Engineer: The target is valine--tRNA ligase from Mesorhizobium sp., possibly just one domain, and the site lies on its helices.

Target sequence: MLSDATICLPLGSLVDLSAKKARLEKAIAKTEQETDRIARKLSNEKFVANANPDVVAAERERLGELASLKLALTRISEAG

Starting nanobody: QVQLVESGGGLVQVGGSLRLSCVVSGSVLILSFMGWYRQAPGKRREMVADISDSGSTSYAGSVKGRFTISRDNAKKTSYLQMNNVKPEDTGVYYCRLGAFRAYWGQGTQVTVSS

Predicted structure:
Amino acid sequence: MLSDATICLPLGSLVDLSAKKARLEKAIAKTEQETDRIARKLSNEKFVANANPDVVAAERERLGELASLKLALTRISEAG
Amino acid sequence: QVQLVESGGGLVQVGGSLRLSCVVSGSVLILSFMGWYRQAPGKRREMVADISDSGSTSYAGSVKGRFTISRDNAKKTSYLQMNNVKPEDTGVYYCRLGAFRAYWGQGTQVTVSS
Repeated sequence: MLSDATICLPLGSLVDLSAKKARLEKAIAKTEQETDRIARKLSNEKFVANANPDVVAAERERLGELASLKLALTRISEAG
Repeated sequence: QVQLVESGGGLVQVGGSLRLSCVVSGSVLILSFMGWYRQAPGKRREMVADISDSGSTSYAGSVKGRFTISRDNAKKTSYLQMNNVKPEDTGVYYCRLGAFRAYWGQGTQVTVSS
């Protein structure tokens, strides 16, 4: 089952680029929503000051992963 | 290393218009939401408007219908169009960028005169 935060597509076995593009656009939008949610949390200075440093670090790592995913998905979508 | 620079502030008459700009400079790994806050003398800083990377906007009730936030990601810039300004809009306006942490500009003064 695909995770809510990550869409894992089979490697080059997908042959229908139109259907893949539609799924990619939806994945990009979902990635943007999750990115926004995490960025708003990390920009709440009271939250960061009071939270467990490990939780803050995990949120920052997740944000970096989402940024990389969005870049990859956007590049694939534009190539199509 | 990341700097936010506001411009466009100044004196404006009641009912008039003013456009604020905020340019993000430096090495920026990610842009997410951008926003505008304001602070009047003796009051707490309050949110005015923000806009997500995808273009979704949010406004304080006191400015809905009068102010419009927009962004140009290629220029790393956000804009606040202020129309039909009121004396209550007087204050220092701060640009905000949300990413791995909050980033703030130094502020630009807007003064609404009658």

Analyst: All structures and outcomes here are computed predictions, untested by experiment. Numbering runs sequentially along each chain, not by an antibody scheme. Each variant is compared with the baseline, the best design so far.

Engineer: Is binding preserved, improved or reduced following p.Ser52Glu, p.Gly98Gln and p.Phe100Ser?

Analyst: Reduced, by prediction. In the binder's CDR3 loop, Phe100 rests against target Arg60, Leu63 and Gly64, with a backbone hydrogen bond to Arg60, while Ser52 and Gly98 only graze the target. Losing the ring may cost packing, but the variant has no reliable placement to show it.

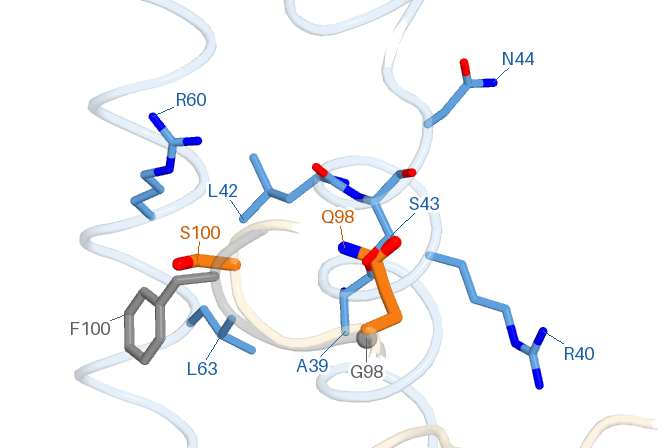
Swaps p.Phe100Ser and p.Gly98Gln are overlaid on the baseline pose near target Ser43, Arg60 and Leu63, with old side chains gray, new ones orange and target residues blue. Here and below, any dashes link polar atoms that lie close in one sampled model; the text follows the consensus of the predictions, so the two can differ.

Engineer: Is the nanobody a worse binder after p.Phe33Asn and p.Ser54Asn?

Analyst: Yes, it is predicted to bind far worse. Phe33 in CDR1 covers target Ala39, Arg40 and Ser43, whereas Ser54 in CDR2 just brushes target Glu32. The new contacts are uncertain, but small, polar asparagine plausibly replaces that nonpolar cover poorly.

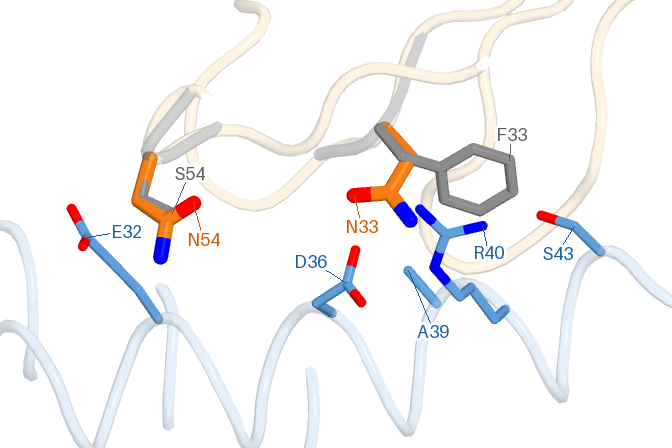
Swaps p.Phe33Asn and p.Ser54Asn are overlaid on the baseline pose near target Glu32, Ala39 and Arg40.

Engineer: Stronger or weaker with p.Ile30Leu and p.Phe33Tyr?

Analyst: Much weaker, as modelled. Binder Ile30 ordinarily leans on target Leu63 and Ala67. Leucine branches differently and tyrosine adds a hydroxyl, so either could upset a close fit, though no dependable pose emerges.

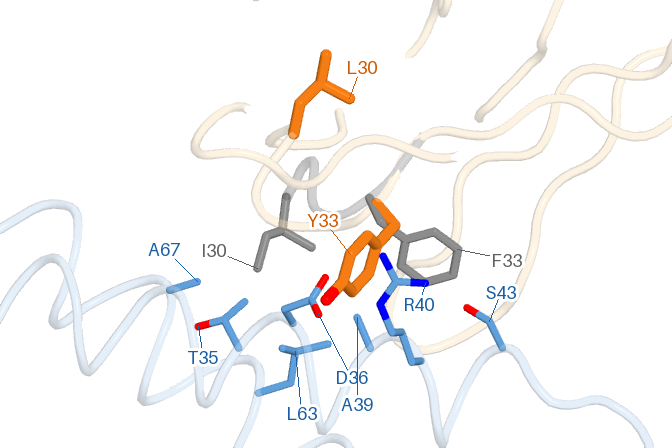
Swaps p.Ile30Leu and p.Phe33Tyr are overlaid on the baseline pose near target Ala39, Leu63 and Ala67.

Engineer: How does the variant with p.Ser52Gly, p.Ala99Val and p.Phe100His compare in affinity?

Analyst: It is expected to fall short of the baseline. Valine adds bulk where binder Ala99 skims target Ala39, Leu42, Ser43 and Leu63. Histidine makes the ring beside target Leu63 more polar, and glycine may loosen CDR2. With the pose unsettled, these effects cannot be separated.

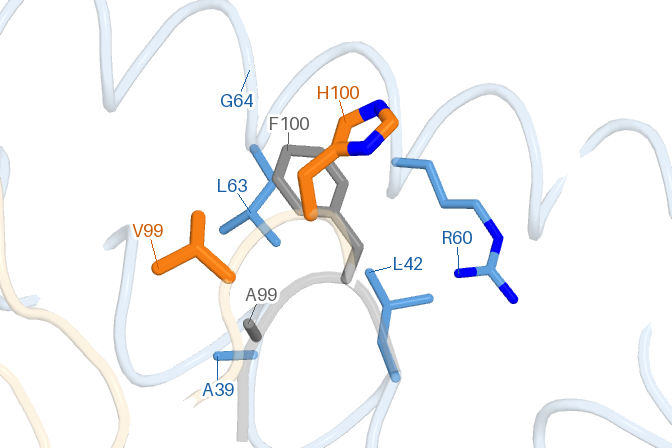
Swaps p.Phe100His and p.Ala99Val appear with target Leu42, Arg60 and Leu63.

Engineer: Do p.Ser32Ala, p.Phe33Leu and p.Ser52Thr preserve, improve or reduce binding?

Analyst: They sharply reduce predicted binding. Both binder serines make only glancing contact around target Asp36, so losing the ring over target Ala39, Arg40 and Ser43 may be the cost in this setting. The new geometry is too uncertain to confirm that.

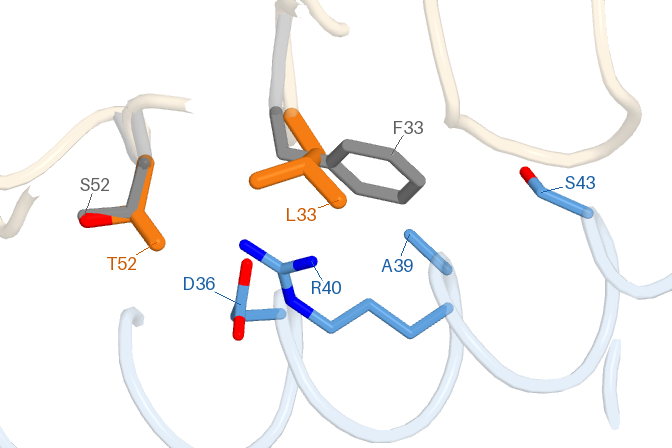
Swaps p.Phe33Leu and p.Ser52Thr are overlaid on the baseline pose near target Asp36, Ala39 and Arg40.

Engineer: Is binding worse after p.Asp53Tyr and p.Arg101Thr?

Analyst: Yes, far worse by prediction. Asp53 in CDR2 forms a salt bridge with target Lys70 but sits near the like-charged target Glu32, while binder Arg101 makes little contact. Tyrosine gives up the bridge and may be too bulky, although this variant cannot be placed reliably.

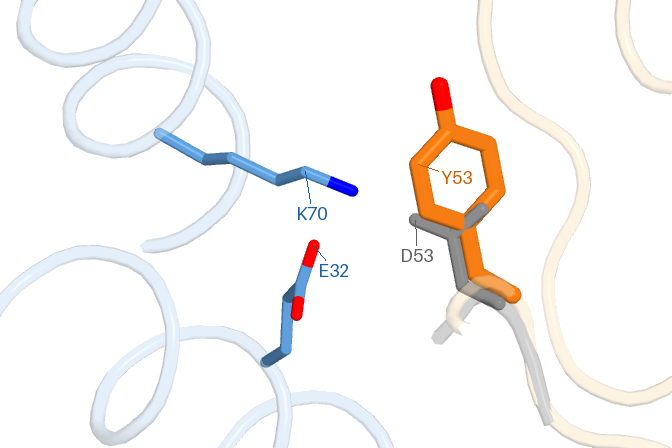
Swap p.Asp53Tyr is overlaid on the baseline pose near target Glu32 and Lys70.

Engineer: Which word fits p.Ser32Ala with p.Asp53Ser, stronger or weaker?

Analyst: Stronger, as computed, so this becomes the baseline. Binder Ala32 keeps serine's light contacts. Ser53 forgoes the salt bridge but hydrogen-bonds to target Asp36 through both backbone and side chain, and the backbone of binder Phe33 bonds to Asp36 too. A small, neutral donor probably suits this acidic patch better than aspartate, though neither swap is tested alone.

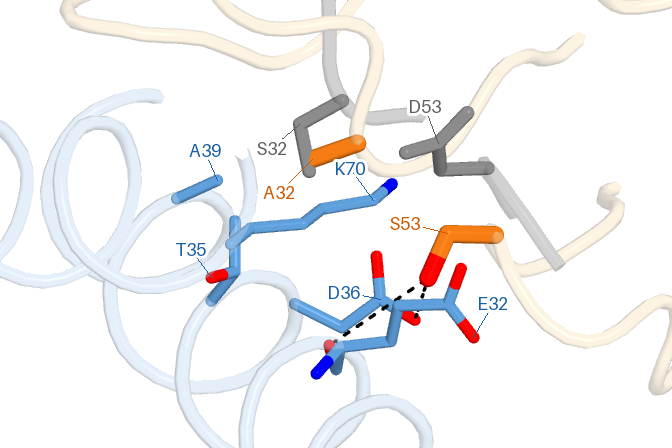
Swaps p.Asp53Ser and p.Ser32Ala appear with target Glu32, Asp36 and Lys70.

Engineer: How does affinity compare with the new baseline after p.Ala32Tyr, p.Phe33Leu and p.Ser58Asp?

Analyst: It is predicted to fall far short. Binder position 32 grows beside target Thr35, Asp36 and Ala39 while position 33 loses its ring, which may disturb how CDR1 sits. Binder Ser58 has no consistent contact to lose, and the variant's own contacts are unresolved.

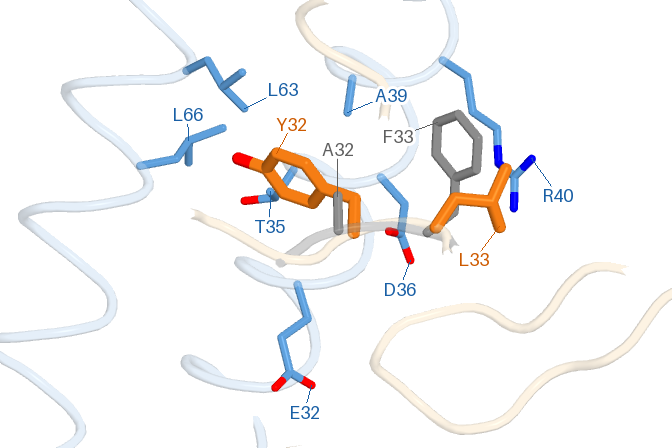
Swaps p.Phe33Leu and p.Ala32Tyr are overlaid on the baseline pose near target Thr35, Ala39 and Leu63.

Engineer: Is binding preserved, improved or reduced with p.Phe100Pro and p.Arg101Trp?

Analyst: Greatly reduced, as modelled. Proline offers less surface than phenylalanine to target Arg60, Leu63 and Gly64 and restricts the backbone. Tryptophan replaces an arginine that hardly reaches target Leu42 and Ser43. CDR3 may fit poorly as a result, but no clear pose shows how.

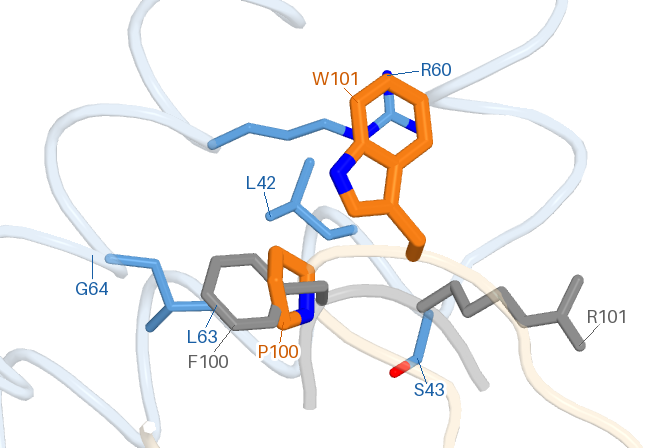
Swaps p.Phe100Pro and p.Arg101Trp appear with target Leu42, Arg60 and Leu63.

Engineer: Is it a worse binder with just p.Ala32Tyr and p.Phe33Leu?

Analyst: Yes, it is expected to bind far worse, so the loss does not require binder Asp58. The pair apparently unsettles the baseline's fit against target Asp36, Ala39 and Arg40, with no trustworthy arrangement replacing it.

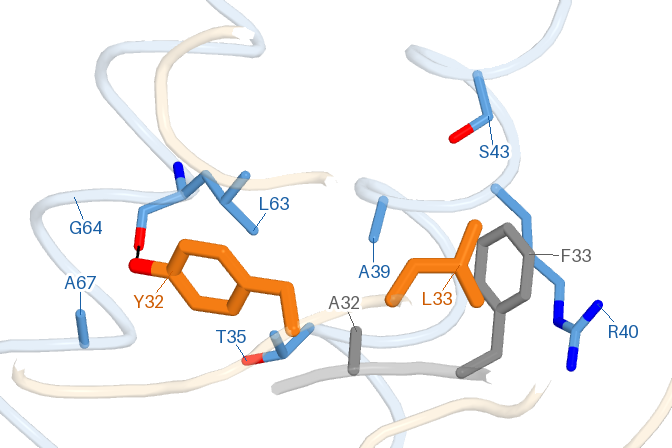
Swaps p.Phe33Leu and p.Ala32Tyr appear with target Thr35, Ala39, Arg40 and Leu63.

Engineer: Stronger or weaker with p.Ala32Tyr, p.Phe33Leu and p.Arg101Trp?

Analyst: Much weaker, by prediction. Tryptophan at a position with only faint contact to target Leu42 and Ser43 does not compensate for the CDR1 pair, and the placement remains doubtful.

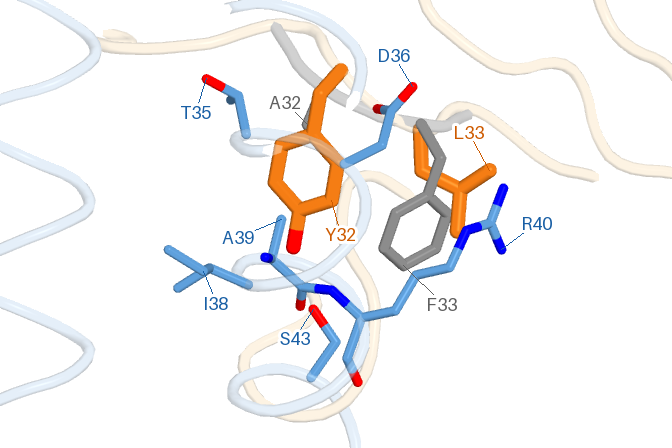
Swaps p.Ala32Tyr and p.Phe33Leu are overlaid on the baseline pose near target Thr35, Asp36 and Ala39.

Engineer: Where does affinity stand after p.Phe33Leu, p.Phe100Ser and p.Ala102Ser?

Analyst: Far below the baseline, as computed. Both of the binder's packing phenylalanines go, and Ala102, which lies against target Ser43, turns polar. Lost nonpolar surface is a reasonable guess, given no firm pose.

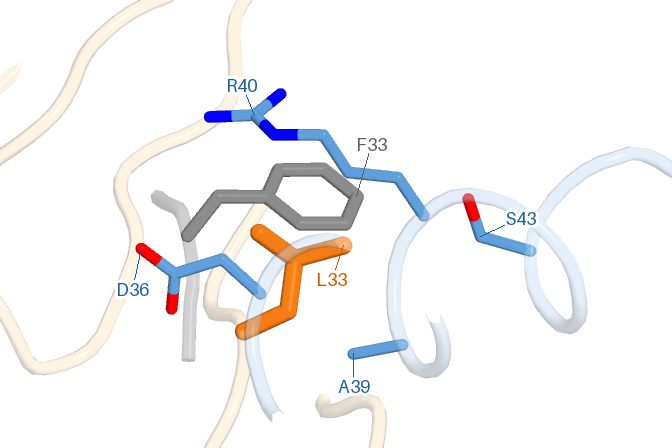
Swap p.Phe33Leu appears with target Asp36, Ala39, Arg40 and Ser43.

Engineer: Is binding preserved, improved or reduced following p.Ala32Tyr, p.Phe33Leu and p.Phe100Pro?

Analyst: Greatly improved, by prediction, and all three swaps enter the baseline. Binder Tyr32 now presses on target Thr35 and Leu63, and Leu33 covers target Ala39 and Arg40. Pro100 retains the packing and backbone bond to target Arg60 but gives up Leu63 and Gly64.

In CDR2, Ser52 gains packing and a hydrogen bond with target Asp36, and Ser54 settles against target Glu32. Binder Ile30 leaves target Leu63 and Ala67, and binder Ser53 loses its backbone bond to Asp36.

Proline is the only difference from the Tyr32 and Leu33 variant that fares so badly, yet it also fares badly alongside Trp101 without that pair. The swaps seem interdependent: perhaps removing the Phe100 ring frees target Leu63 for the tyrosine.

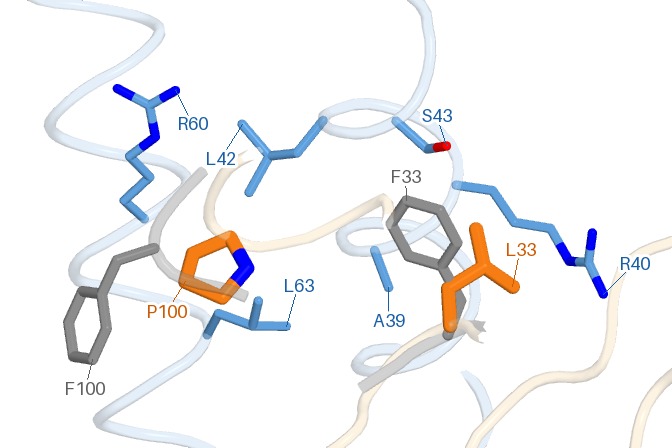
Swaps p.Phe33Leu and p.Phe100Pro appear near target Ala39, Arg40 and Arg60, with the old binder overlaid on the new pose.

Engineer: Is binding worse than this baseline's after p.Gly98Ile and p.Arg101Trp?

Analyst: No, it is predicted to be better, and both swaps carry forward. Binder Ile98 trades glycine's backbone hydrogen bond with target Ser43 for packing against Leu42 and Ser43. Binder Trp101 lies against target Arg60 as arginine does, but without bringing two positive charges together.

Binder Ser56 also gains a hydrogen bond to target Arg40. In exchange, binder Arg96 loses a bond to target Ser43, Ala99 its packing with target Ala39, and Pro100 its backbone bond to target Arg60. Added nonpolar contact and relief of repulsion probably outweigh these losses, though each swap's share is unknown.

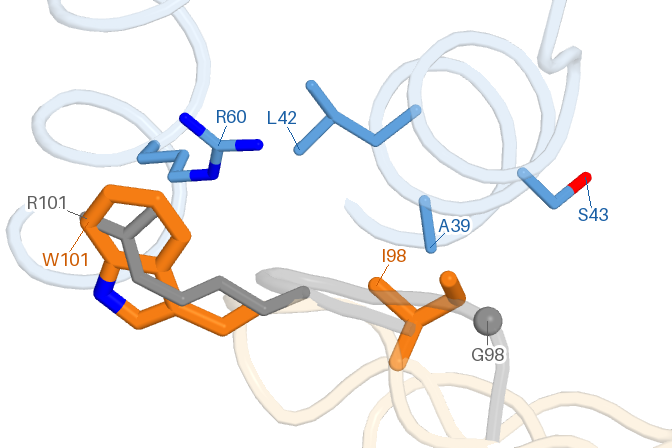
Swaps p.Gly98Ile and p.Arg101Trp appear with target Leu42, Ser43 and Arg60.

Engineer: Stronger or weaker with p.Ser54Gly and p.Ile98Phe?

Analyst: Much weaker, as modelled. Binder Gly54 loses serine's packing with target Glu32 and hydrogen bond to Asp36. Phe98 reaches further, adding target Ala39 and Leu63. Binder Tyr32 gains contact with target Ala39 but loses its hydrogen bond to the Leu63 backbone, binder Ser56 loses a bond to target Arg40, and Pro100 trades packing for a backbone bond to target Arg60. The extra nonpolar contact apparently fails to repay the lost polar bonds, and either swap could be responsible.

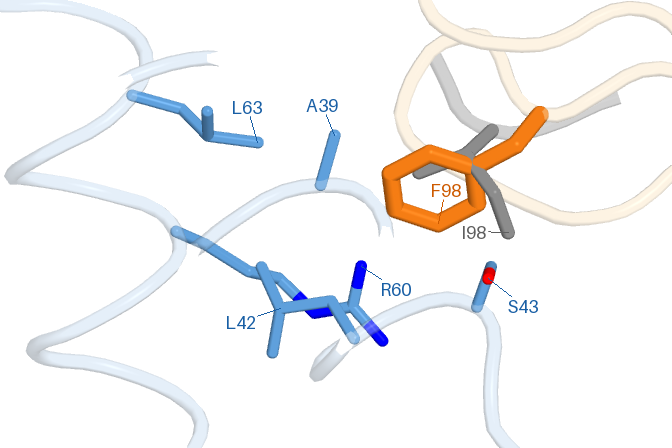
Swap p.Ile98Phe appears with target Ala39, Leu42, Ser43 and Leu63.

Engineer: How does the variant with p.Ile51Tyr, p.Ser53Arg and p.Arg96Asp compare in affinity?

Analyst: It is expected to fall far short. Binder Arg96 hydrogen-bonds to the backbone of target Ser43 and forms a salt bridge with target Glu45, which aspartate would probably repel. The CDR2 swaps add bulk at light contacts with target Thr35, Asp36 and Arg40. Without a credible pose, the cause stays open.

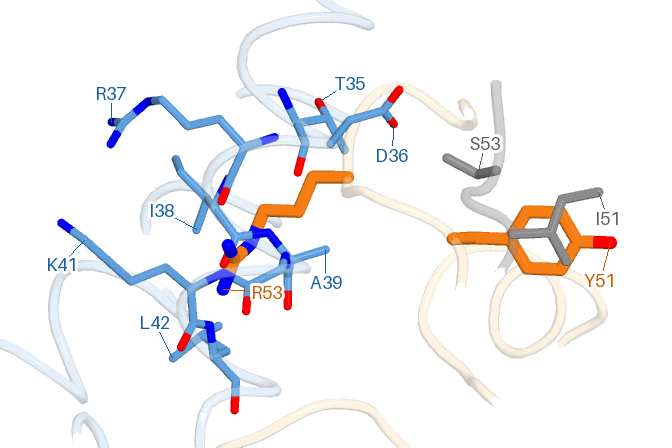
Swaps p.Ser53Arg and p.Ile51Tyr are overlaid on the baseline pose near target Thr35, Asp36 and Arg40.

Engineer: Which design comes out best overall?

Analyst: The one carrying p.Ser32Tyr, p.Phe33Leu, p.Asp53Ser, p.Gly98Ile, p.Phe100Pro and p.Arg101Trp. It is predicted to bind far better than the starting nanobody, with a confidently modelled interface.

Final sequence: QVQLVESGGGLVQVGGSLRLSCVVSGSVLILYLMGWYRQAPGKRREMVADISSSGSTSYAGSVKGRFTISRDNAKKTSYLQMNNVKPEDTGVYYCRLIAPWAYWGQGTQVTVSS

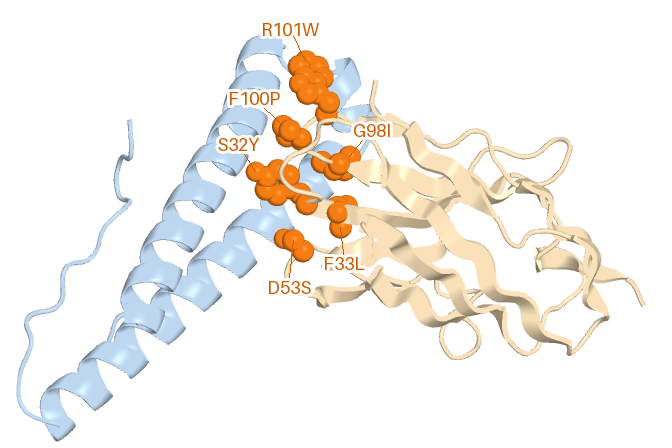
The whole final complex shows the target in pale blue and the binder in pale orange, with side chains that differ from the start as orange spheres.

Engineer: So what does this target want from a binder?

Analyst: The predictions favor closely fitted packing from CDR1 and CDR3: Tyr32 on target Thr35 and Leu63, Leu33 on target Ala39 and Arg40, Ile98 on target Leu42 and Ser43, and Pro100 and Trp101 on target Arg60. Binder Tyr32, Leu33 and Pro100 are favored as a set, since every variant with only part of it fares far worse.

In CDR2 they favor small, neutral, polar side chains, with serines at 52, 53 and 54 facing target Glu32 and Asp36, and Ser56 bonding to target Arg40. The best design also keeps two complementary charges, binder Asp50 with target Arg40 and binder Arg96 with target Glu45.

The warnings come from combined swaps and are less certain. The predictions disfavor bulk at binder position 53, polar replacements at 33 or 100, a reversed charge at 96, and glycine at 54 together with phenylalanine at 98.